Student: An aspartate flanked by lysines sits on a helix of our target, the flagellar protein FliJ, facing a 91-residue minibinder.

The target: MKYTQKQIDKFNRQKYITELEKISKNLFRMLRDENVCSQSFMVKFEELKKKFDTKEVVQLDSEYHQELKVYIERLYTQTCAVELFSDKALNDIRDAEMSNLNRLQKLKNATSYKKDKHKSKHKHEDWG

The starting binder: SEEEELDEEDKKILKEVREFIIKAYNGYRQPKIDIKKMEEYIKKLNKLADKVKEVKSERVKSFLINLIENAKESIKSQIKIQKKKEEAEKQ

Folding the sequences together gives this model.
């Protein structure tokens, strides 16, 4: 066997976390960009979710990543709840989610402070 | 326009599909899944797709079909991953 099960699990955990952070980053960017319309938002969200869904699901240790997962699930539920996802519905989500973005950023900073020193040299890449 | 008013039967179908999509999502987003149960979910999604044919609003019908197809693709992907894990465990 080329890799142990522990090594495979660690690799799969990192893949899942990477995609979780990517989908959340893209969603946050679209929520902040008022030029993104409801149609474009929905198309991109489903596209990102399909790719995210190809990754092996792992247990998340970080409160930050657990909260990101909950946040994405809530957004998906909200977009599924609206028969005709409109620009008004998207703007209502934008208004509601700005305070949550501040909370998630705070949680990200608290989570990564002590252990993710190599991530700090990639900090400005969060914008994409 | 996207402000089309839905009749009660369209609303019932929308609610039923939405609730199952969320149930299915929670089912396949687990680290370990029950393959037989997930195959049953695909069968139920196929039955829901048949119900969606009766939706009067063409815009809602298209939306629900896309939601169902995406859920089926996600379930199939997770079944494939689980089968690989089970094969590796037999080694």
């Amino acid at each position: 066997m080329k890799y142990t099960q522990k090594q495979i699990d660690k690799f799969n955990r990192q893949k899942y976390i990477t995609e979780l952070e990517k989908i959340s980053k893209n969603l946050f960017r679209m929520l902040r960009d008022e030029n993104v319309c409801s149609q474009s938002f929905m198309v991109k969200f489903e596209e990102l979710k399909k790719k995210f869904d190809t990754k092996e699901v792992v247990q998340l240790d970080s409160e930050y990543h657990q909260e990101l997962k909950v946040y994405i699930e809530r957004l998906y539920t909200q977009t599924c709840a609206v028969e005709l996802f409109s620009d008004k519905a998207l703007n209502d989500i934008r208004d509601a989610e700005m305070s949550n973005l501040n909370r998630l950023q705070k949680l990200k900073n608290a989570t990564s402070y002590k252990k993710d020193k190599h991530k700090s040299k990639h900090k400005h890449e969060d914008w994409g | 326009s996207e402000e089309e008013e839905l009749d009660e039967e369209d609303k019932k179908i929308l609610k039923e599909v939405r609730e199952f999509i969320i149930k299915a999502y929670n089912g396949y987003r687990q680290p370990k899944i029950d393959i037989k149960k997930m195959e049953e979910y695909i069968k139920k999604l196929n039955k829901l797709a048949d119900k969606v044919k009766e939706v009067k609003s063409e815009r809602v019908k298209s939306f629900l079909i896309n939601l169902i197809e995406n859920a089926k693709e996600s379930i199939k992907s997770q079944i494939k991953i689980q089968k690989k894990k089970e094969e590796a465990e037999k080694q």

How do they meet?

Tutor: That aspartate, D53, contacts binder Y28 in helix 1, R29 in the following loop, and S74 and Q78 in helix 3. All structures and binding outcomes here are computed predictions, not measurements.

Student: The first candidate has R to Y at position 18, I to V at position 21 and E to R at position 73. What happens?

Tutor: R18 rests on target C80, I21 grazes target Y76, and binder E73 forms a salt bridge with target K50. The calculation strongly disfavors the trio and finds no reliable pose. Arginine may repel K50, but that mutation is not isolated.

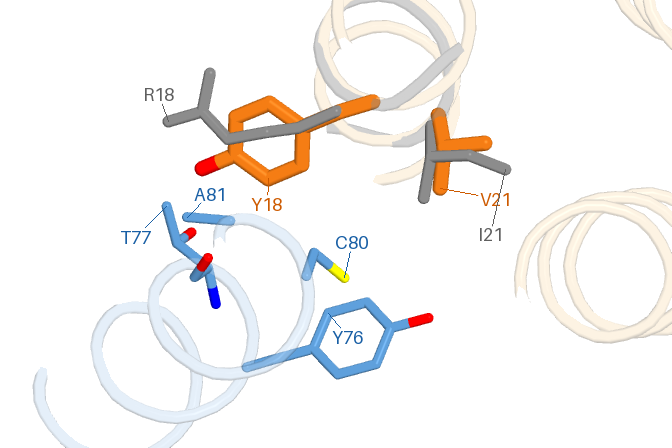
R to Y at position 18 and I to V at position 21 on the earlier pose, with old side chains gray, new ones orange, and target Y76, T77 and C80 blue. Only one of the repeated predictions is pictured each time, with dashes for its possible hydrogen bonds; only those that persist from model to model count as bonds in the text.

Student: And S to N at position 74?

Tutor: S74 hydrogen bonds to target D53. This candidate is far inferior by the score, and its placement is uncertain. Asparagine may fit this close contact poorly.

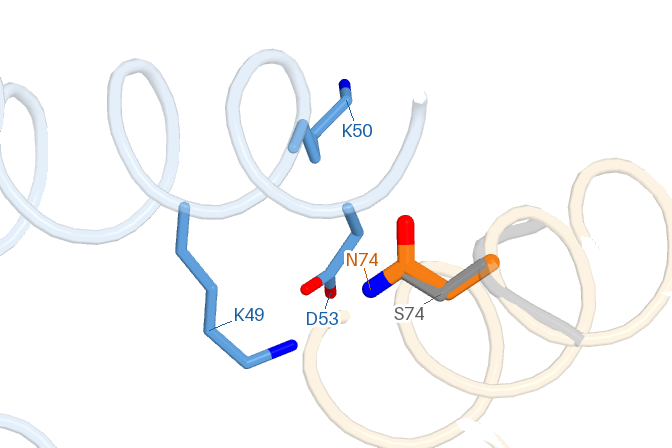
S to N at position 74, overlaid on the earlier pose near target K50 and D53.

Student: What about L to Q at position 6, S to Y at position 77 and K to H at position 85?

Tutor: Loop residue L6 leans on target E83; in helix 3, S77 brushes target D53 and T54, and K85 pairs with target E56. A much weaker binder is expected, with no dependable pose. Tyrosine might crowd the interface, though any of the three could be responsible.

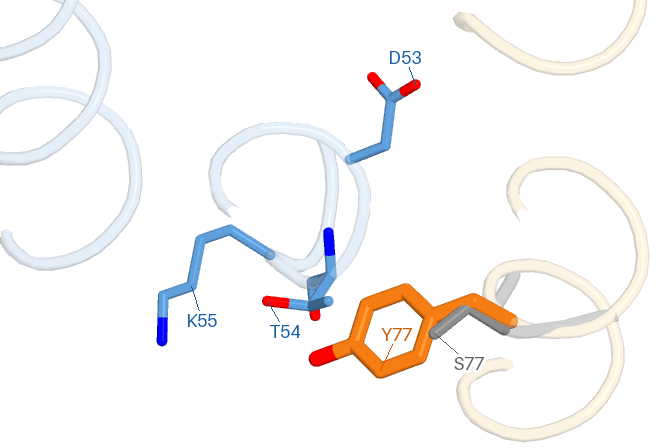
S to Y at position 77, overlaid on the earlier pose near target D53 and T54.

Student: R to E at position 18?

Tutor: Replacing the arginine lying against target C80 is heavily disfavored by the calculation. No convincing complex emerges, perhaps because glutamate brings negative charge toward target E83.

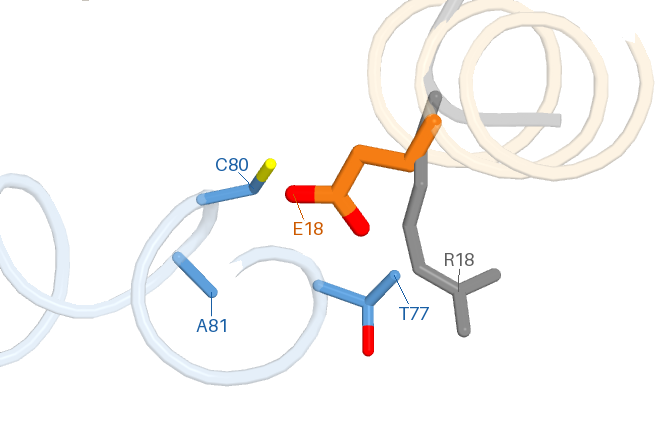
R to E at position 18, beside target T77, C80 and A81.

Student: S to V at position 74?

Tutor: This removes the hydroxyl that bonds to target D53. It is favored by the calculation and becomes the running best. V74 nestles against target K50 and D53, and binder E73 gains packing on K50, although Y28 loses its hydrogen bond to target K49. A compact nonpolar group probably suits the carbon stems of these charged residues.

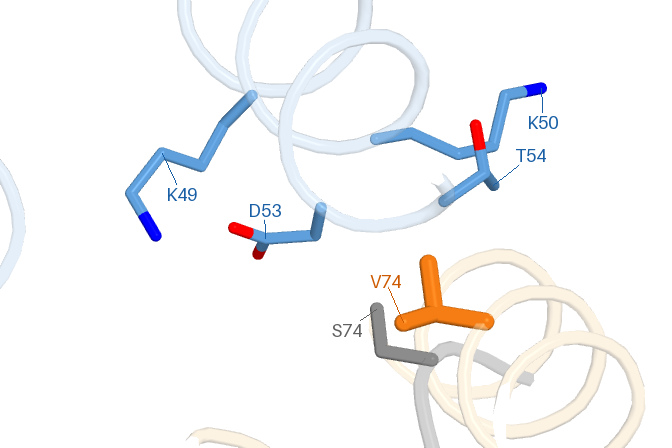
S to V at position 74, beside target K50 and D53.

Student: Keeping V74, what does R to I at position 59 do?

Tutor: R59, in helix 3, only skims target Q39 and F85. The mutation is inferior by the score. I59 still skims Q39, while binder R29 trades its hydrogen bond with target Y16 for a salt bridge with target E73. These contacts offer no clear explanation.

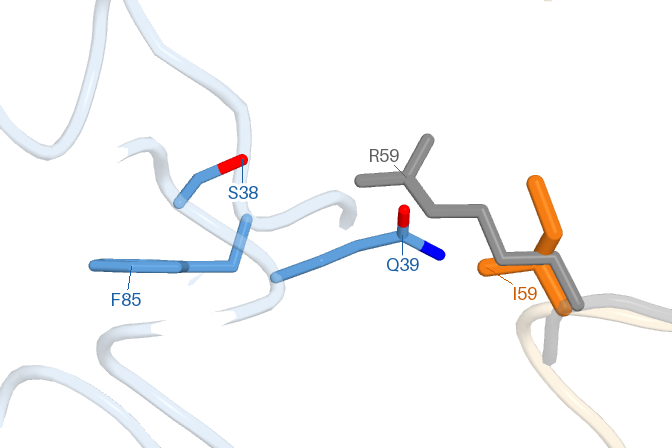
R to I at position 59, near target Q39 and F85.

Student: N to L at position 70?

Tutor: N70, in helix 3, hydrogen bonds to target E46 and K50. The candidate is expected to bind far more weakly and has no trustworthy pose. Leucine cannot make those bonds, which probably matters between two charges.

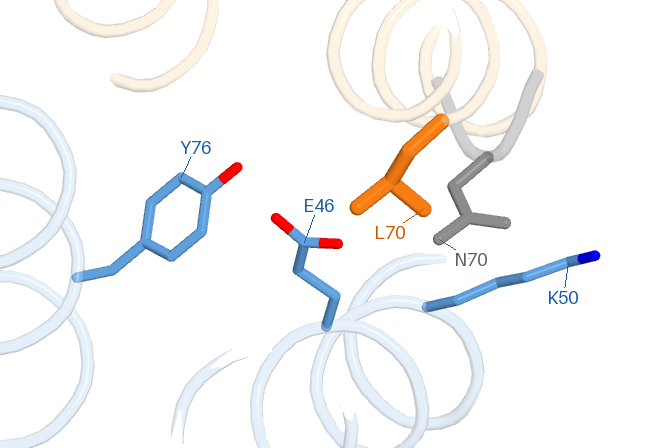
N to L at position 70, with target E46, K50 and Y76.

Student: F to V at position 63, with Q to K at position 78?

Tutor: F63 sits against target M42, and Q78 hydrogen bonds to the backbone of target D53 and K55. The pair is far inferior by the score. V63 has no lasting contact, K78 keeps only the D53 bond, and binder R29 loses its bonds to target Y16 and D53. Either mutation could loosen helix 3's hold.

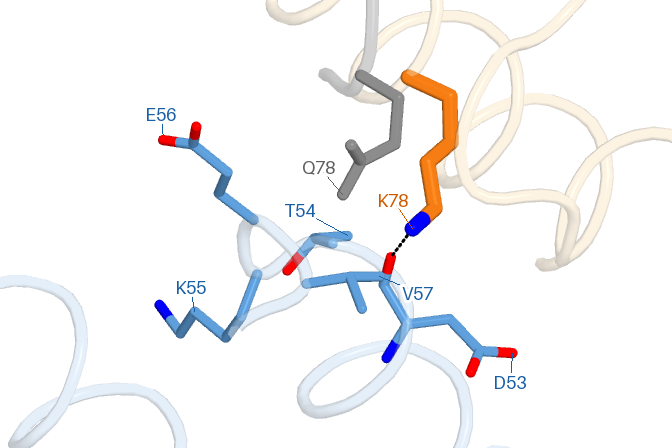
Q to K at position 78, along target D53 through V57.

Student: F to Y at position 63, with N to Q at position 70?

Tutor: F63 meets target M42, and N70 links target E46 and K50. The calculation strongly disfavors the combination, leaving the pose unresolved. The added hydroxyl or the longer amide may not fit.

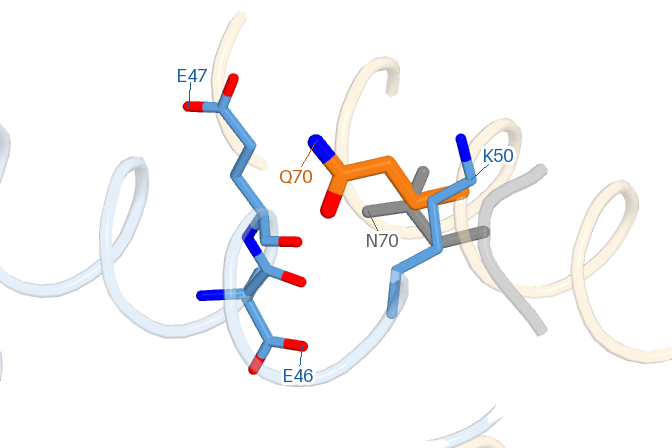
N to Q at position 70, near target E46 and K50.

Student: Y to N at position 25, N to Y at position 66 and V to N at position 74?

Tutor: Y25 contacts target K49 and E73, N66 grazes target E46, and V74 rests on target K50 and D53. Much weaker binding is expected, without a settled pose. N74 is a plausible culprit, since it also fares badly alone.

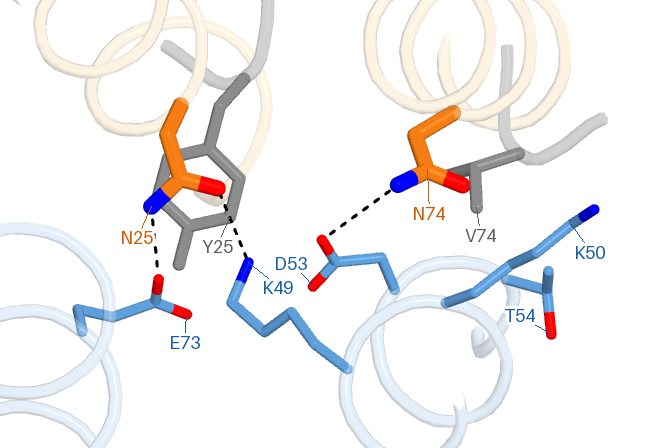
Y to N at position 25 and V to N at position 74, with target K49, K50, D53 and E73.

Student: L to V at position 14, P to V at position 31 and Q to T at position 78?

Tutor: L14 has no consistent contact here, P31 brushes target V57, and Q78 holds the target backbone. The result is far inferior by the score, with no credible placement. Threonine may be too short to reach that backbone, though the other mutations could contribute.

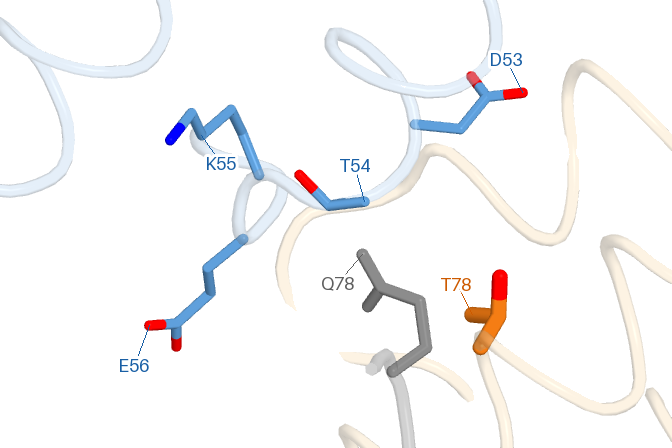
Q to T at position 78, along target D53 through E56.

Student: K to L at position 85?

Tutor: K85 lies against target E56. The calculation sharply disfavors leucine and cannot place the binder reliably. Losing a positive charge beside glutamate may hurt, but this contact hardly explains so large a drop.

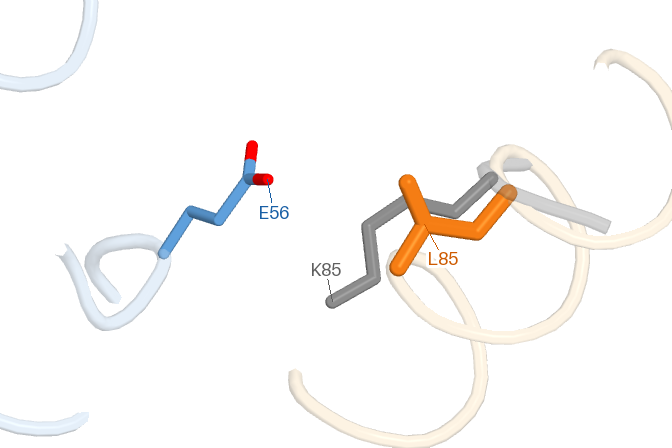
K to L at position 85, overlaid on the earlier pose beside target E56.

Student: R to G at position 18, E to K at position 58 and L to K at position 67?

Tutor: R18 now bonds to the backbone of target C80, A81 and V82, E58 has no regular partner, and L67 leans on target E46. A stronger binder is expected, so this becomes the running best. G18 grazes C80, K58 stays unengaged, and binder I21 settles against target Y76. K67 adds a salt bridge to E46 and a hydrogen bond to Y76, a plausible source of the gain, though the mutations are not separated.

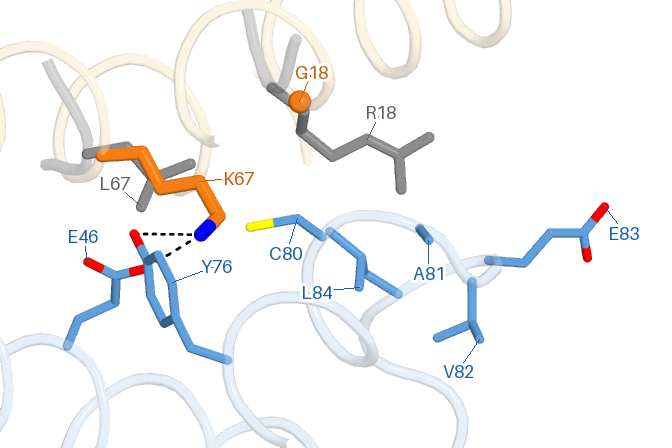
R to G at position 18 and L to K at position 67, with target E46, Y76 and C80.

Student: On that background, R to Q at position 29?

Tutor: R29 bonds to target Y16 and D53 but sits near the like charge of target K69. The score is essentially level, so the running best stands. Q29 hydrogen bonds to Y16 and K69; relief from repulsion may offset the lost D53 salt bridge.

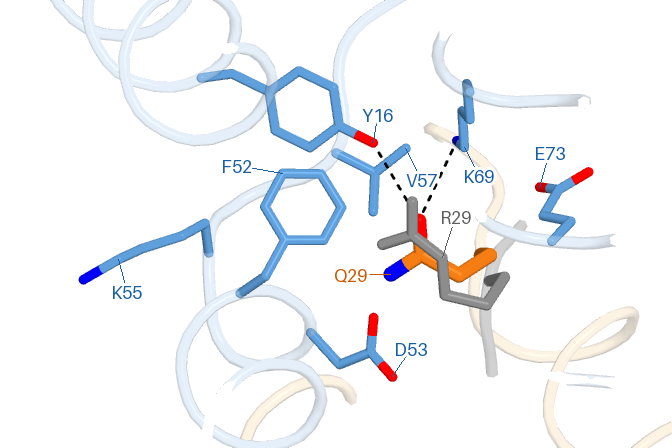
R to Q at position 29, among target Y16, D53 and K69.

Student: E to Q at position 73, with K to P at position 85?

Tutor: Binder E73 and K85 form salt bridges with target K50 and E56, respectively. The candidate is disfavored by the calculation. Q73 makes only a hydrogen bond to K50, and P85 loses steady contact. Missing charge pairs, or proline straining the helix, could explain it.

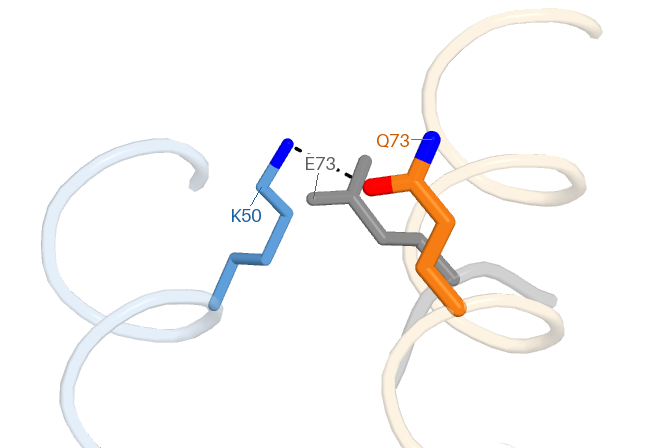
E to Q at position 73, beside target K50.

Student: N to D at position 70, with K to R at position 85?

Tutor: N70 hydrogen bonds to target E46, and K85 pairs with target E56. Weaker binding is expected. R85 keeps its salt bridge, and D70 gains one with target K50 but sits near negative E46, while binder Y28 loses its hydrogen bond to target D53. Repulsion may outweigh the new attraction.

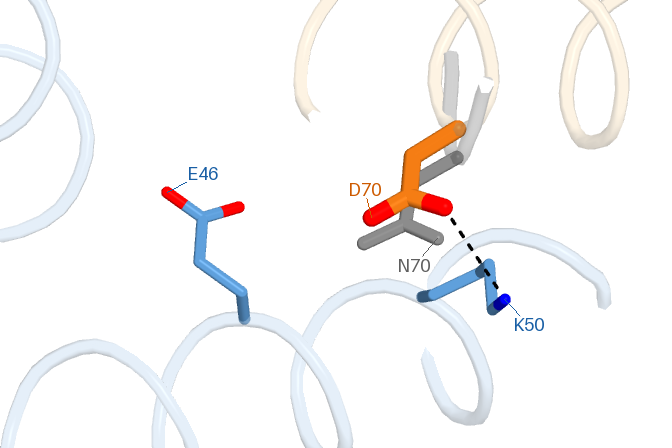
N to D at position 70, with target E46 and K50.

Student: Y to Q at position 25, with R to Q at position 29?

Tutor: Y25 touches target K49 and E73; R29 bonds to target Y16 and D53. This candidate is superior by the score and becomes the running best. Q25 hydrogen bonds to target K49 and rests on target Y76, which binder I21 releases. Q29 bonds to target D53 and E73. Since Q29 alone is neutral, the gain likely comes from Q25 or the pairing, with flexible amides suiting the mixed charges.

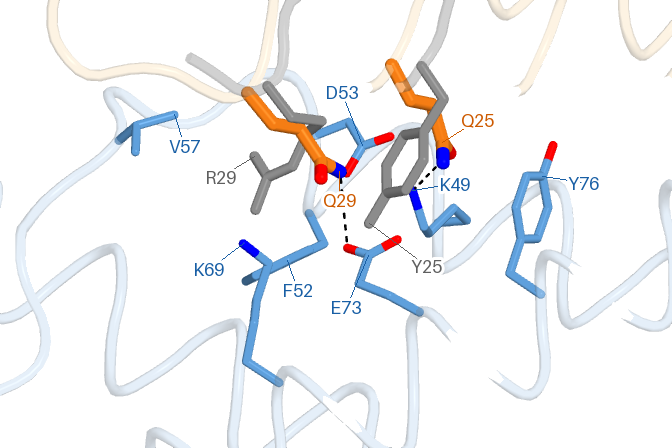
Y to Q at position 25 and R to Q at position 29, among target K49, D53, E73 and Y76.

Student: K to R at position 15?

Tutor: K15, in helix 1, has no persistent target contact. Predicted binding is about unchanged, and lysine stays. R15 merely brushes target V82, probably too lightly to matter.

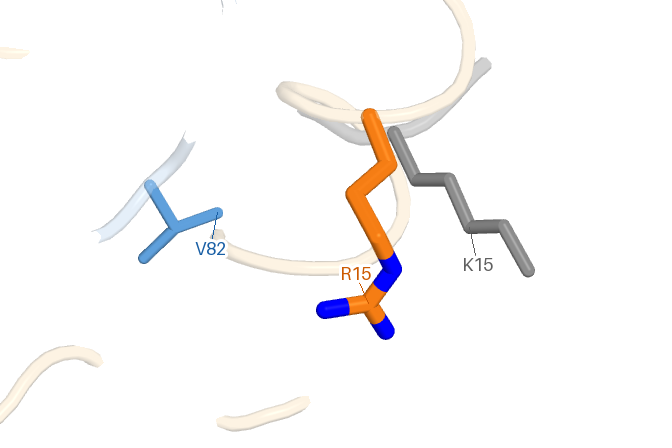
K to R at position 15, near target V82.

Student: Which design is best overall?

Tutor: The one carrying G18, Q25, Q29, K58, K67 and V74. It is far superior to the start by the score, with a confidently predicted interface.

Its sequence: SEEEELDEEDKKILKEVGEFIIKAQNGYQQPKIDIKKMEEYIKKLNKLADKVKEVKSKRVKSFLINKIENAKEVIKSQIKIQKKKEEAEKQ

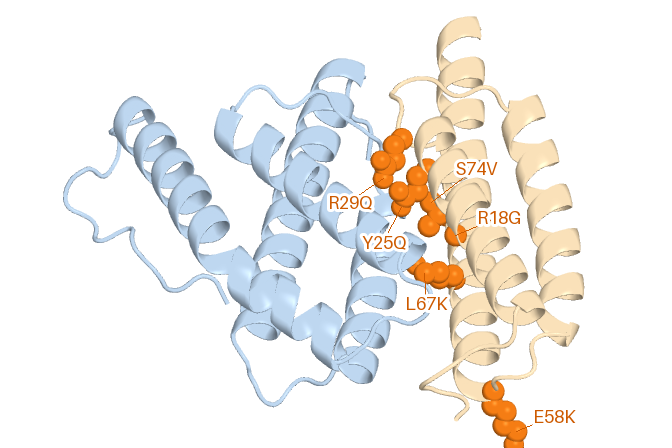
The final complex, with the target pale blue, the binder pale orange and mutated side chains as orange spheres.

Student: So what does this target want?

Tutor: Along binder helix 3, the predictions favor complementary charges: K67 for target E46, E73 for target K50, and K85 for target E56. They also favor compact, nonpolar V74 against target K50 and D53, neutral N70 beside K50, Q78 reaching the target backbone, and F63 on target M42. Around the end of helix 1, they favor Y28 on D53 and glutamines at 25 and 29 bonding to the mixed charges. Several of these preferences rest on combined mutations. The clearest things to avoid in the binder are asparagine at 74, leucine at 70 or 85, and glutamate at 18.